# Fitting a minibinder to the helical face of a bacterial cytochrome c

The site on this bacterial cytochrome c posed a problem of mixed chemistry. Its helices exposed aliphatic and aromatic side chains interspersed with histidines, arginines and glutamates, so a binder had to cover greasy surface without burying polar groups that had no partner.

Target sequence: MRTVVGWIVVGMLIGIPAGRASLSADPPGQRSKKENMVEMGHAYRALHEKIFTGAIEAKFTDTDFQELSAHAATLIRLAEEYAKLETNADLANISRNLARDTQSVKNQADRKDAMLAVMLFGRIITYCAECHYQTRWPETTK

Starting binder, 63 residues: MTEQEFAELLQRITERLMRLIYDPDLPPEEAPKEGRIVRALQKVRSPNPTMEDFVEAIKEAEQ

This is the structural model for those sequences.
Amino acid sequence: MRTVVGWIVVGMLIGIPAGRASLSADPPGQRSKKENMVEMGHAYRALHEKIFTGAIEAKFTDTDFQELSAHAATLIRLAEEYAKLETNADLANISRNLARDTQSVKNQADRKDAMLAVMLFGRIITYCAECHYQTRWPETTK
Amino acid sequence: MTEQEFAELLQRITERLMRLIYDPDLPPEEAPKEGRIVRALQKVRSPNPTMEDFVEAIKEAEQ
Repeated sequence: MRTVVGWIVVGMLIGIPAGRASLSADPPGQRSKKENMVEMGHAYRALHEKIFTGAIEAKFTDTDFQELSAHAATLIRLAEEYAKLETNADLANISRNLARDTQSVKNQADRKDAMLAVMLFGRIITYCAECHYQTRWPETTK
Repeated sequence: MTEQEFAELLQRITERLMRLIYDPDLPPEEAPKEGRIVRALQKVRSPNPTMEDFVEAIKEAEQ
């Protein structure tokens, strides 16, 4: 009982045969990817708020750059983890590109180059949007 | 264009693109407009882009 219960909970991760769809109407791997995506959303929003508050007010302190760097590092890690979880090669590539371009934002935050960090950040949302667009409307995407 | 004006433009554009992620009521016929903006911004490939690079990409996509 304890082992079976443990594997049912963990079985969504390792012990679930591909055919356990009866316990999950949605793809079983999406729980781990969904949790990762929620965390990516939090990291993105923290970056977004800090970037635009600082840029519009023309105020970035050393603490602001340190926070930008930390949020970027979180987003990089989550994007790399997502790419390993994702079985669709195109979507995994989008997530790796997100990590690469977020590293560029982090590098400029570490150099305290506010305007370059803001400009490079402007492309970050396009990776999020690209993946969601392909997922929401697969027949209408190229 | 000042840096602050650019930041305001970029904020509006990025928030607009969040509709592809978070807006459940985005009509499918409206989504290609957002997709054009996505592709236009991704064409700004310089490691050291300028404000003008982004402004030109946004103008092209909004036509």

All structures and outcomes here were computed, and none was tested at the bench.

The starting binder laid its first helix along the target from M115 to R136. The following loop met target W137, while the second helix, second loop and third helix covered the stretch from L116 to E130. Each variant was built on the incumbent, the best design up to that point. Mutations always refer to the binder.

## R19H and L20F

R19H with L20F, at the end of the first helix, left computed binding about level. H19 lost the arginine's backbone hydrogen bond to target R136. F20 kept its own bond to R136 but gave up the leucine's packing on target A129, Y133 and W137, so the larger ring brought no extra packing.

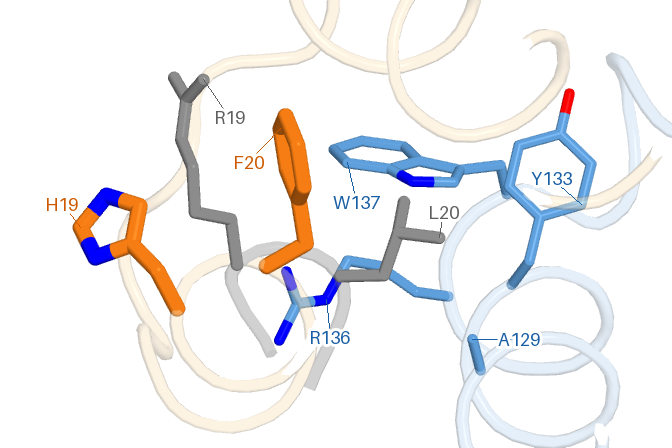
L20F and R19H near target A129, Y133, R136 and W137, with old side chains gray, new ones orange and target residues blue. Throughout, dashed lines are the polar contacts of just the one model drawn; the text counts only contacts that most of the models share.

## L17H and T50Y

L17H in the first helix and T50Y in the second loop produced a large predicted loss. L17 had rested on target I125, T50 had only grazed target M119, and the variant could not be placed reliably. A polar imidazole against isoleucine was a plausible cause, though the tyrosine could not be excluded.

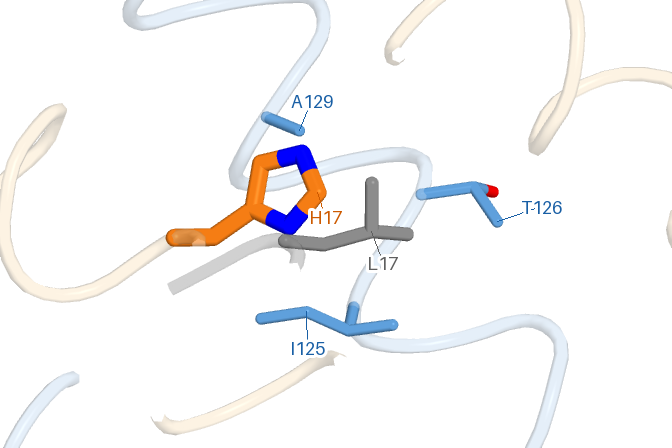
L17H beside target I125, T126 and A129.

## R19Q and P47Y

The R19Q and P47Y variant scored about the same as the incumbent. Q19 made no lasting contact, and Y47 in the second loop skimmed target L116 and L120 just as proline had. The added aromatic surface apparently went unused.

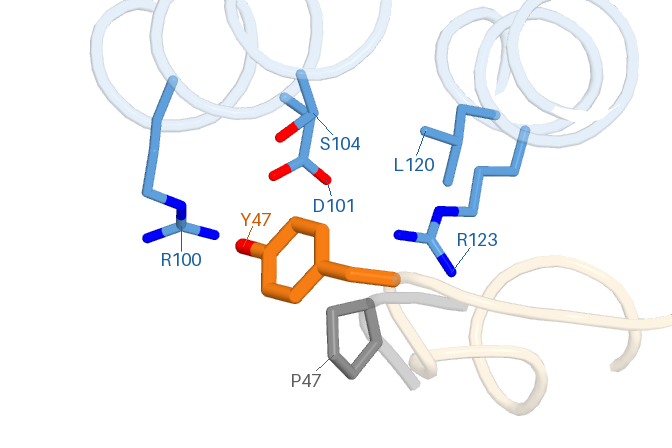
P47Y near target R100, D101, S104, L120 and R123.

## I21L and P32I

Computed binding hardly moved with I21L and P32I. Leucine reproduced the packing of I21 on target I125, C128, A129 and H132, suggesting that this patch accepted either isomer. I32, in the second helix, reached target T140 with no evident benefit.

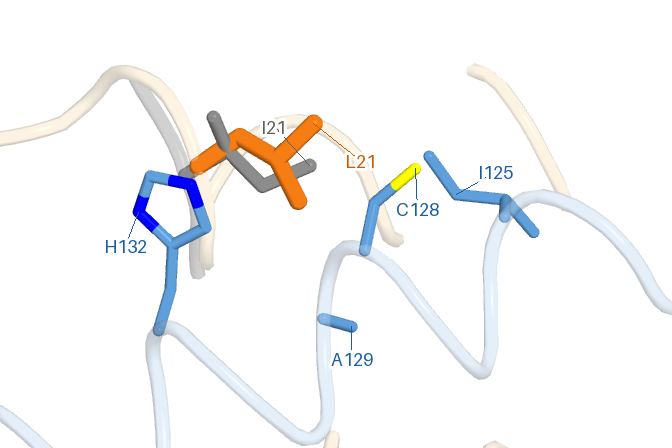
I21L against target I125, C128, A129 and H132.

## E3W and M51F

E3W in the first helix and M51F in the third were together computed to be unfavorable. W3 kept contact with target M115, added V118 and hydrogen-bonded to the A55 backbone, while F51 settled onto target M119. Binder F6 lost M115, perhaps through crowding, but the contacts otherwise did not explain the loss.

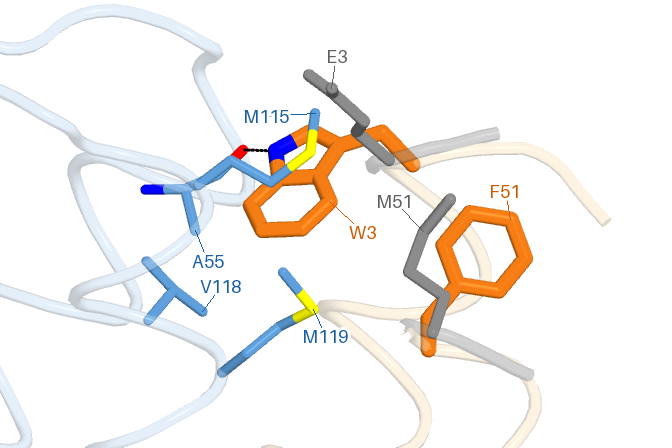
E3W and M51F with target A55, M115, V118 and M119.

## L20E and F54V

With L20E and F54V, computed binding went down sharply, and no trustworthy pose emerged. Glutamate put a charge where leucine had packed on target A129, Y133 and W137. Valine removed the third-helix ring that had covered target M119 and R123. Either could have undermined the interface.

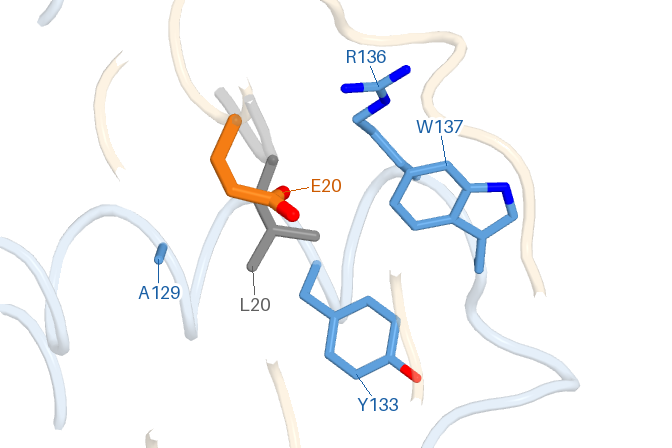
L20E near target A129, Y133, R136 and W137, with the variant laid onto the earlier design's pose.

## E15Q and L20I

E15Q and L20I, both in the first helix, were computed to be roughly neutral. Q15 packed on target H48, which glutamate had only brushed, and I20 exchanged target W137 for H132. Neighboring binder I21 lost target I125 and A129, so packing seemed merely redistributed.

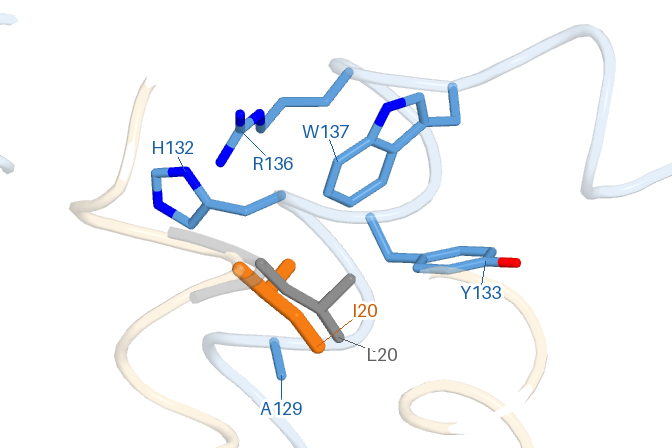
L20I among target A129, H132, Y133, R136 and W137.

## R19D and P28L

Neither a predicted gain nor a loss followed R19D and P28L. D19 traded the backbone bond to target R136 for a salt bridge with target R45, and L28 in the first loop lay on R136 instead of W137. Position 19 had now tolerated histidine, glutamine and aspartate, suggesting that its charge mattered little.

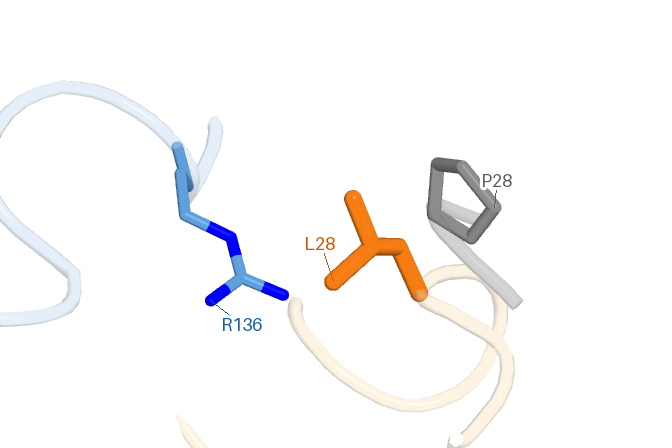
P28L beside target R136, with the old binder laid onto the new pose.

## A7L and L26P

A7L with L26P scored below the incumbent. L7, in the first helix, reached beyond target A55 to M115 and V118, and P26 in the first loop still touched target W137. Binder T14 lost target I125, and L20 lost Y133. Extra bulk or a stiffer loop may have shifted the helix.

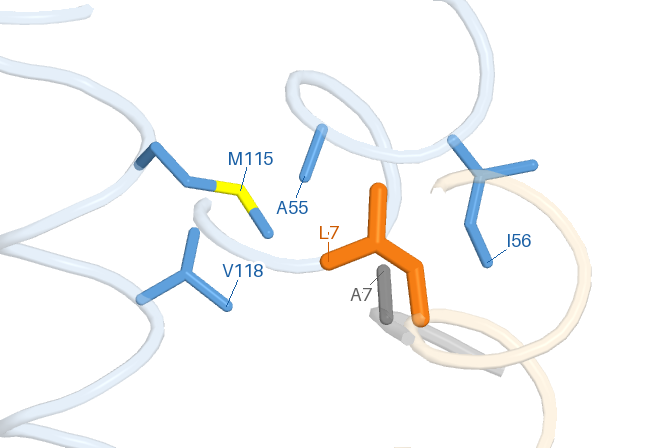
A7L near target A55, I56, M115 and V118.

## V38A and N48D

V38A and N48D made no real difference to computed binding. Alanine in the second helix still met target T126, and D48 in the second loop stayed marginal to target L116. Binder R45 gained a salt bridge to target D101 and a hydrogen bond to Y127, possibly offset by approaching the like-charged target R123. The starting design remained the incumbent.

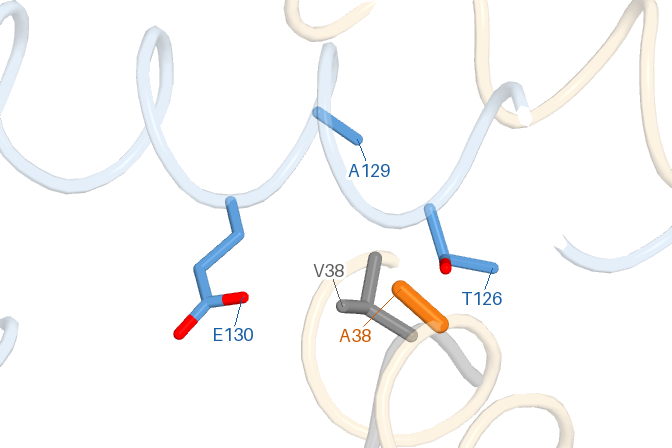
V38A beside target T126, A129 and E130.

## L20I and L26I

Computed binding went up with L20I and L26I, and both were carried forward. I20 again exchanged target W137 for H132, while I26 kept the leucine's contact with W137. The first loop gained backbone hydrogen bonds, from binder P24 to target R136 and from binder A31 to target Y133. Since L20I had been neutral alongside E15Q, I26 or the combination may have seated this loop better, β-branched residues being more conformationally restricted than leucine.

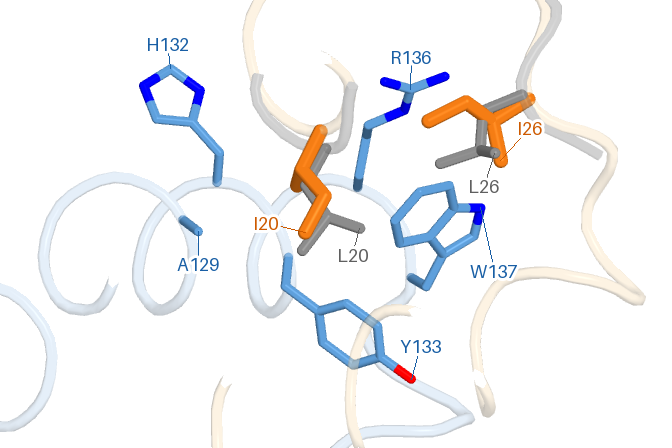
L20I and L26I with target A129, H132, Y133, R136 and W137.

## L10F and I20L

L10F, combined with the reversion I20L, scored far below the new incumbent. F10, in the first helix, retained target F52, V118 and G122 and added M119. L20 regained target W137 but lost H132 and Y133, and the bond from binder A31 to Y133 disappeared. The ring may have been too bulky, but its effect could not be separated from the reversion.

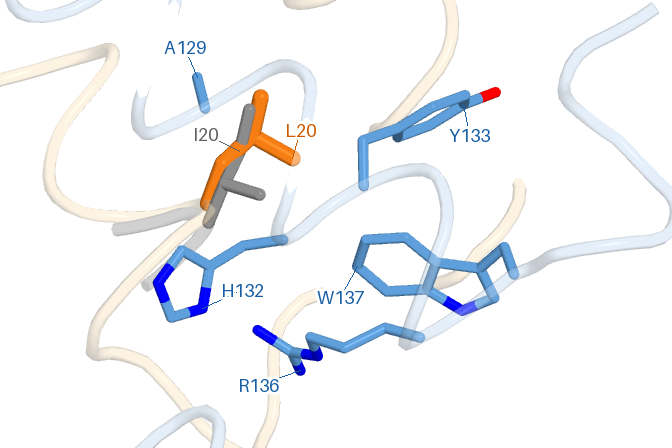
I20L among target A129, H132, Y133, R136 and W137.

## Y22F and L41I

Y22F and L41I gave a predicted loss. F22, closing the first helix, kept target R45 and added G41, while I41 in the second helix added target R123 to T126. Binder M18 lost target I125, and I20 lost A129 and H132, though I21 recovered I125 and A129. These trades pointed to no clear culprit.

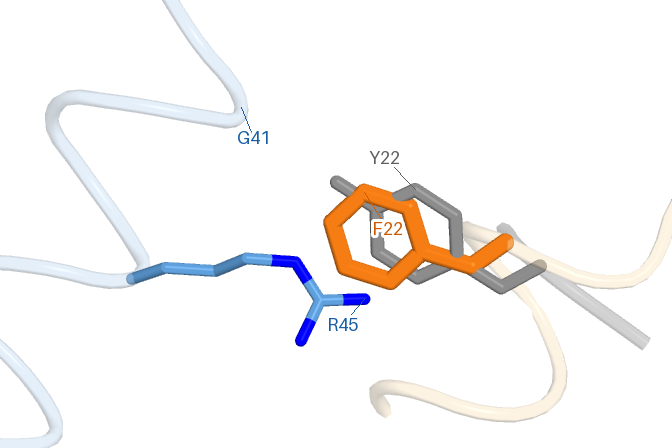
Y22F beside target G41 and R45.

## A31G and Q42Y

The pairing of A31G and Q42Y was computed to be unfavorable. Glycine in the first loop lost the alanine's packing on target Y133 and W137, along with the backbone bond to Y133. Y42, in the second helix, reached target Y127 but gave up the hydrogen bond to E130. A new salt bridge from binder R39 to E130 apparently did not compensate.

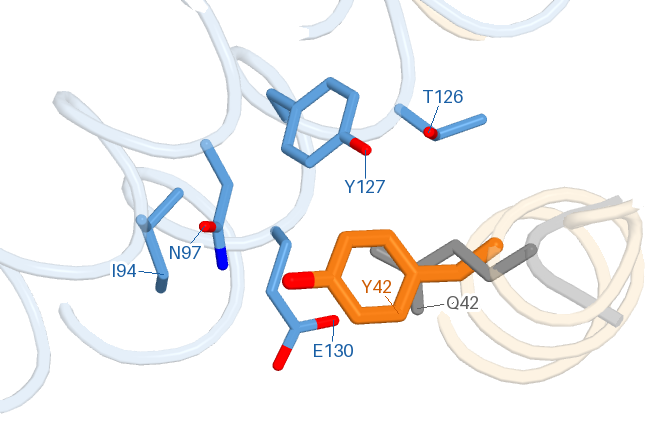
Q42Y near target I94, N97, T126, Y127 and E130.

## T14L and Y22F

T14L with Y22F scored above the incumbent and replaced it. T14, midway along the first helix, had hydrogen-bonded to target H48 and touched I125. Leucine instead packed on target F52, F121 and G122, a nonpolar patch suited to its side chain. F22 spread from target R45 onto Y44, C128 and H132. Y22F had lacked that reach when paired with L41I, so its fit probably depended on how the helix sat.

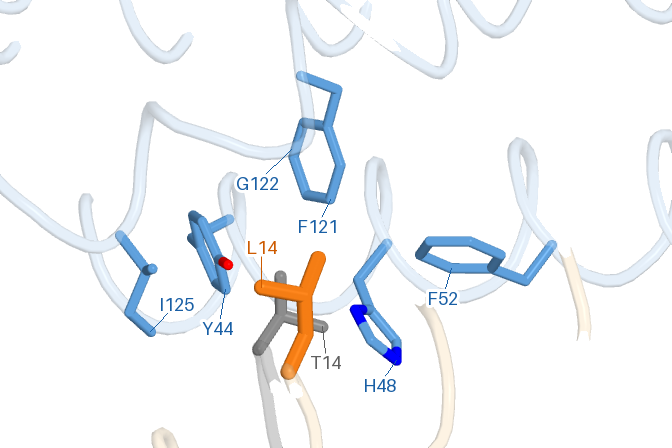
T14L among target Y44, H48, F52, F121, G122 and I125.

## Q11K and V44I

Q11K and V44I brought a predicted gain, and both were kept. K11, in the first helix, lay on target F52 and I56 as glutamine had, presumably through its methylenes. I44, in the second loop, preserved the backbone bond to target R123 and added packing against that residue. Binder L14 also reached target I125, and E15 hydrogen-bonded to target H48. Neither mutation was tested alone.

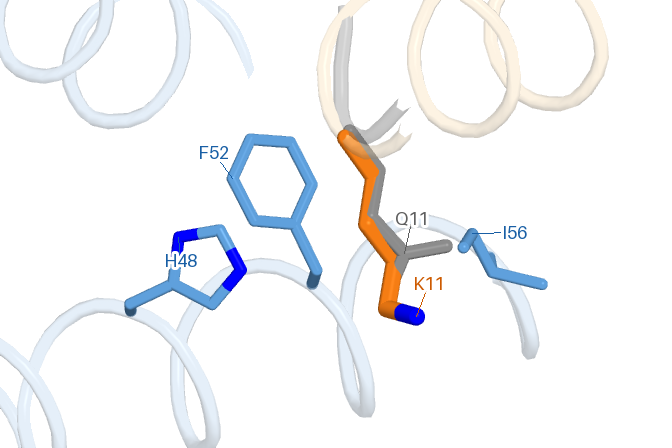
Q11K near target H48, F52 and I56.

## M18S and F22L

Computed binding went down with M18S and F22L in the first helix. Serine scarcely reached the target, whereas methionine had packed on Y44 and H48. L22 kept target Y44 and C128 and added I125, but lost R45 and H132. The smaller side chains probably left this aromatic-rich surface less well covered.

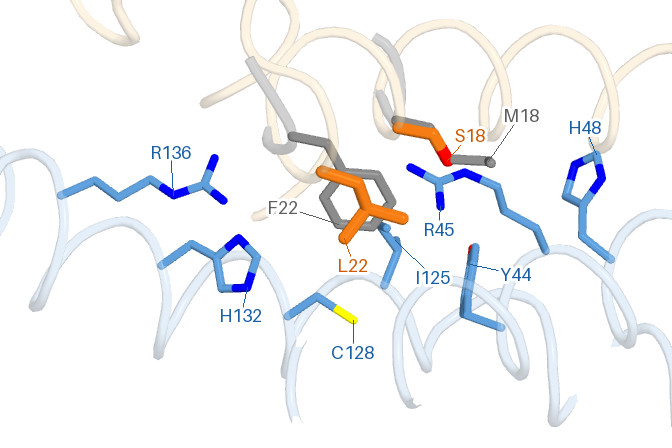
F22L and M18S with target Y44, R45, H48, I125, C128, H132 and R136.

## K11Y and I26P

A large predicted loss came with K11Y and I26P. Y11 added target H48 to F52 and I56. P26 packed on target R136, whereas isoleucine had only skirted Y133 and W137. Around it, binder F22 lost target H132, P24 lost R136 and P27 lost W137. Both variants with proline at 26 had scored below their incumbents, hinting at a distorted loop, although each carried another mutation.

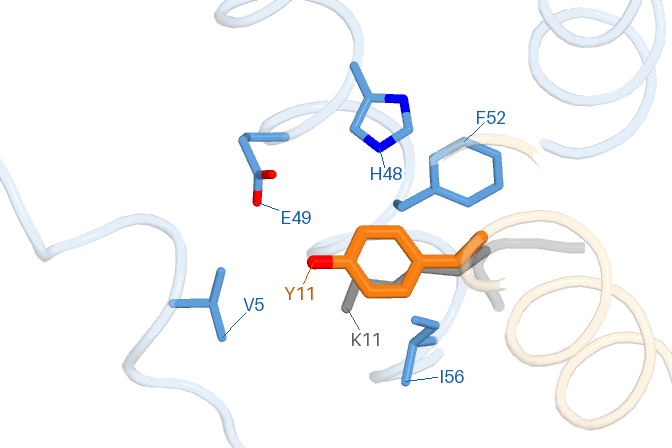
K11Y near target V5, H48, E49, F52 and I56.

## R45A and P49I

R45A and P49I, both in the second loop, were computed to be strongly unfavorable. A45 touched target Y127, whereas the arginine had been marginal to target R123. I49 lost all of the proline's packing on target L116, M119 and L120. That suggested the proline both shaped the loop and covered this greasy patch, though R45A may have contributed.

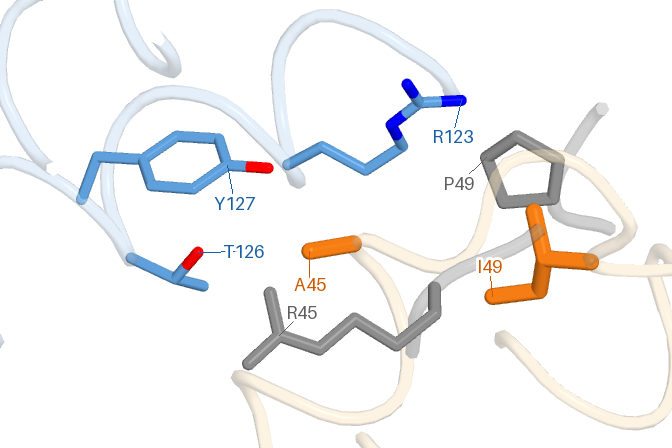
R45A and P49I near target R123, T126 and Y127, with the old binder laid onto the new pose.

## The final design

The best design carried Q11K, T14L, L20I, Y22F, L26I and V44I. Its computed binding was far above that of the start, and its interface was predicted with confidence.

Final binder: MTEQEFAELLKRILERLMRIIFDPDIPPEEAPKEGRIVRALQKIRSPNPTMEDFVEAIKEAEQ

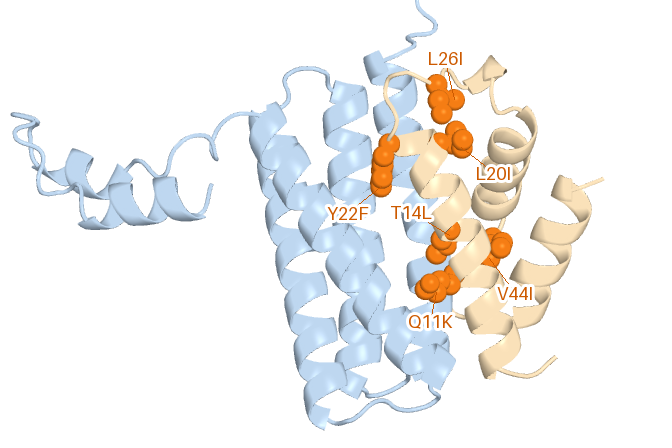
The whole final complex, with the target pale blue, the binder pale orange and side chains that differ from the start as orange spheres.

## What the predictions favored at this site

The predictions favored a continuous nonpolar stripe along the binder's first helix: L10 and L14 at target F52, L17 at I125, and isoleucine or leucine at 21 against C128 and A129. M18 and F22 extended it over target Y44, H48 and H132. At the edge, lysine at 11 suited target F52 and I56, and E15 hydrogen-bonded to H48.

Binder P49 and F54 covered the region around target M119, with I44 packing on and bonding to R123. Isoleucines at 20 and 26 made no steady contact in the final complex, so any benefit probably lay in shaping the loop that met target Y133, R136 and W137.

Because mutations came in pairs, the cautions remained inferences. The predictions disfavored designs with histidine at binder position 17, a charge at 20, smaller residues at 18, 22, 31 or 54, proline at 26, or loss of P49. Variants with extra bulk at 3, 7, 10 or 11 also scored lower despite touching more of the target, and new salt bridges brought no predicted gain. What the site appeared to want was closely fitted hydrophobic side chains, flanked by loops able to hydrogen-bond through their backbones.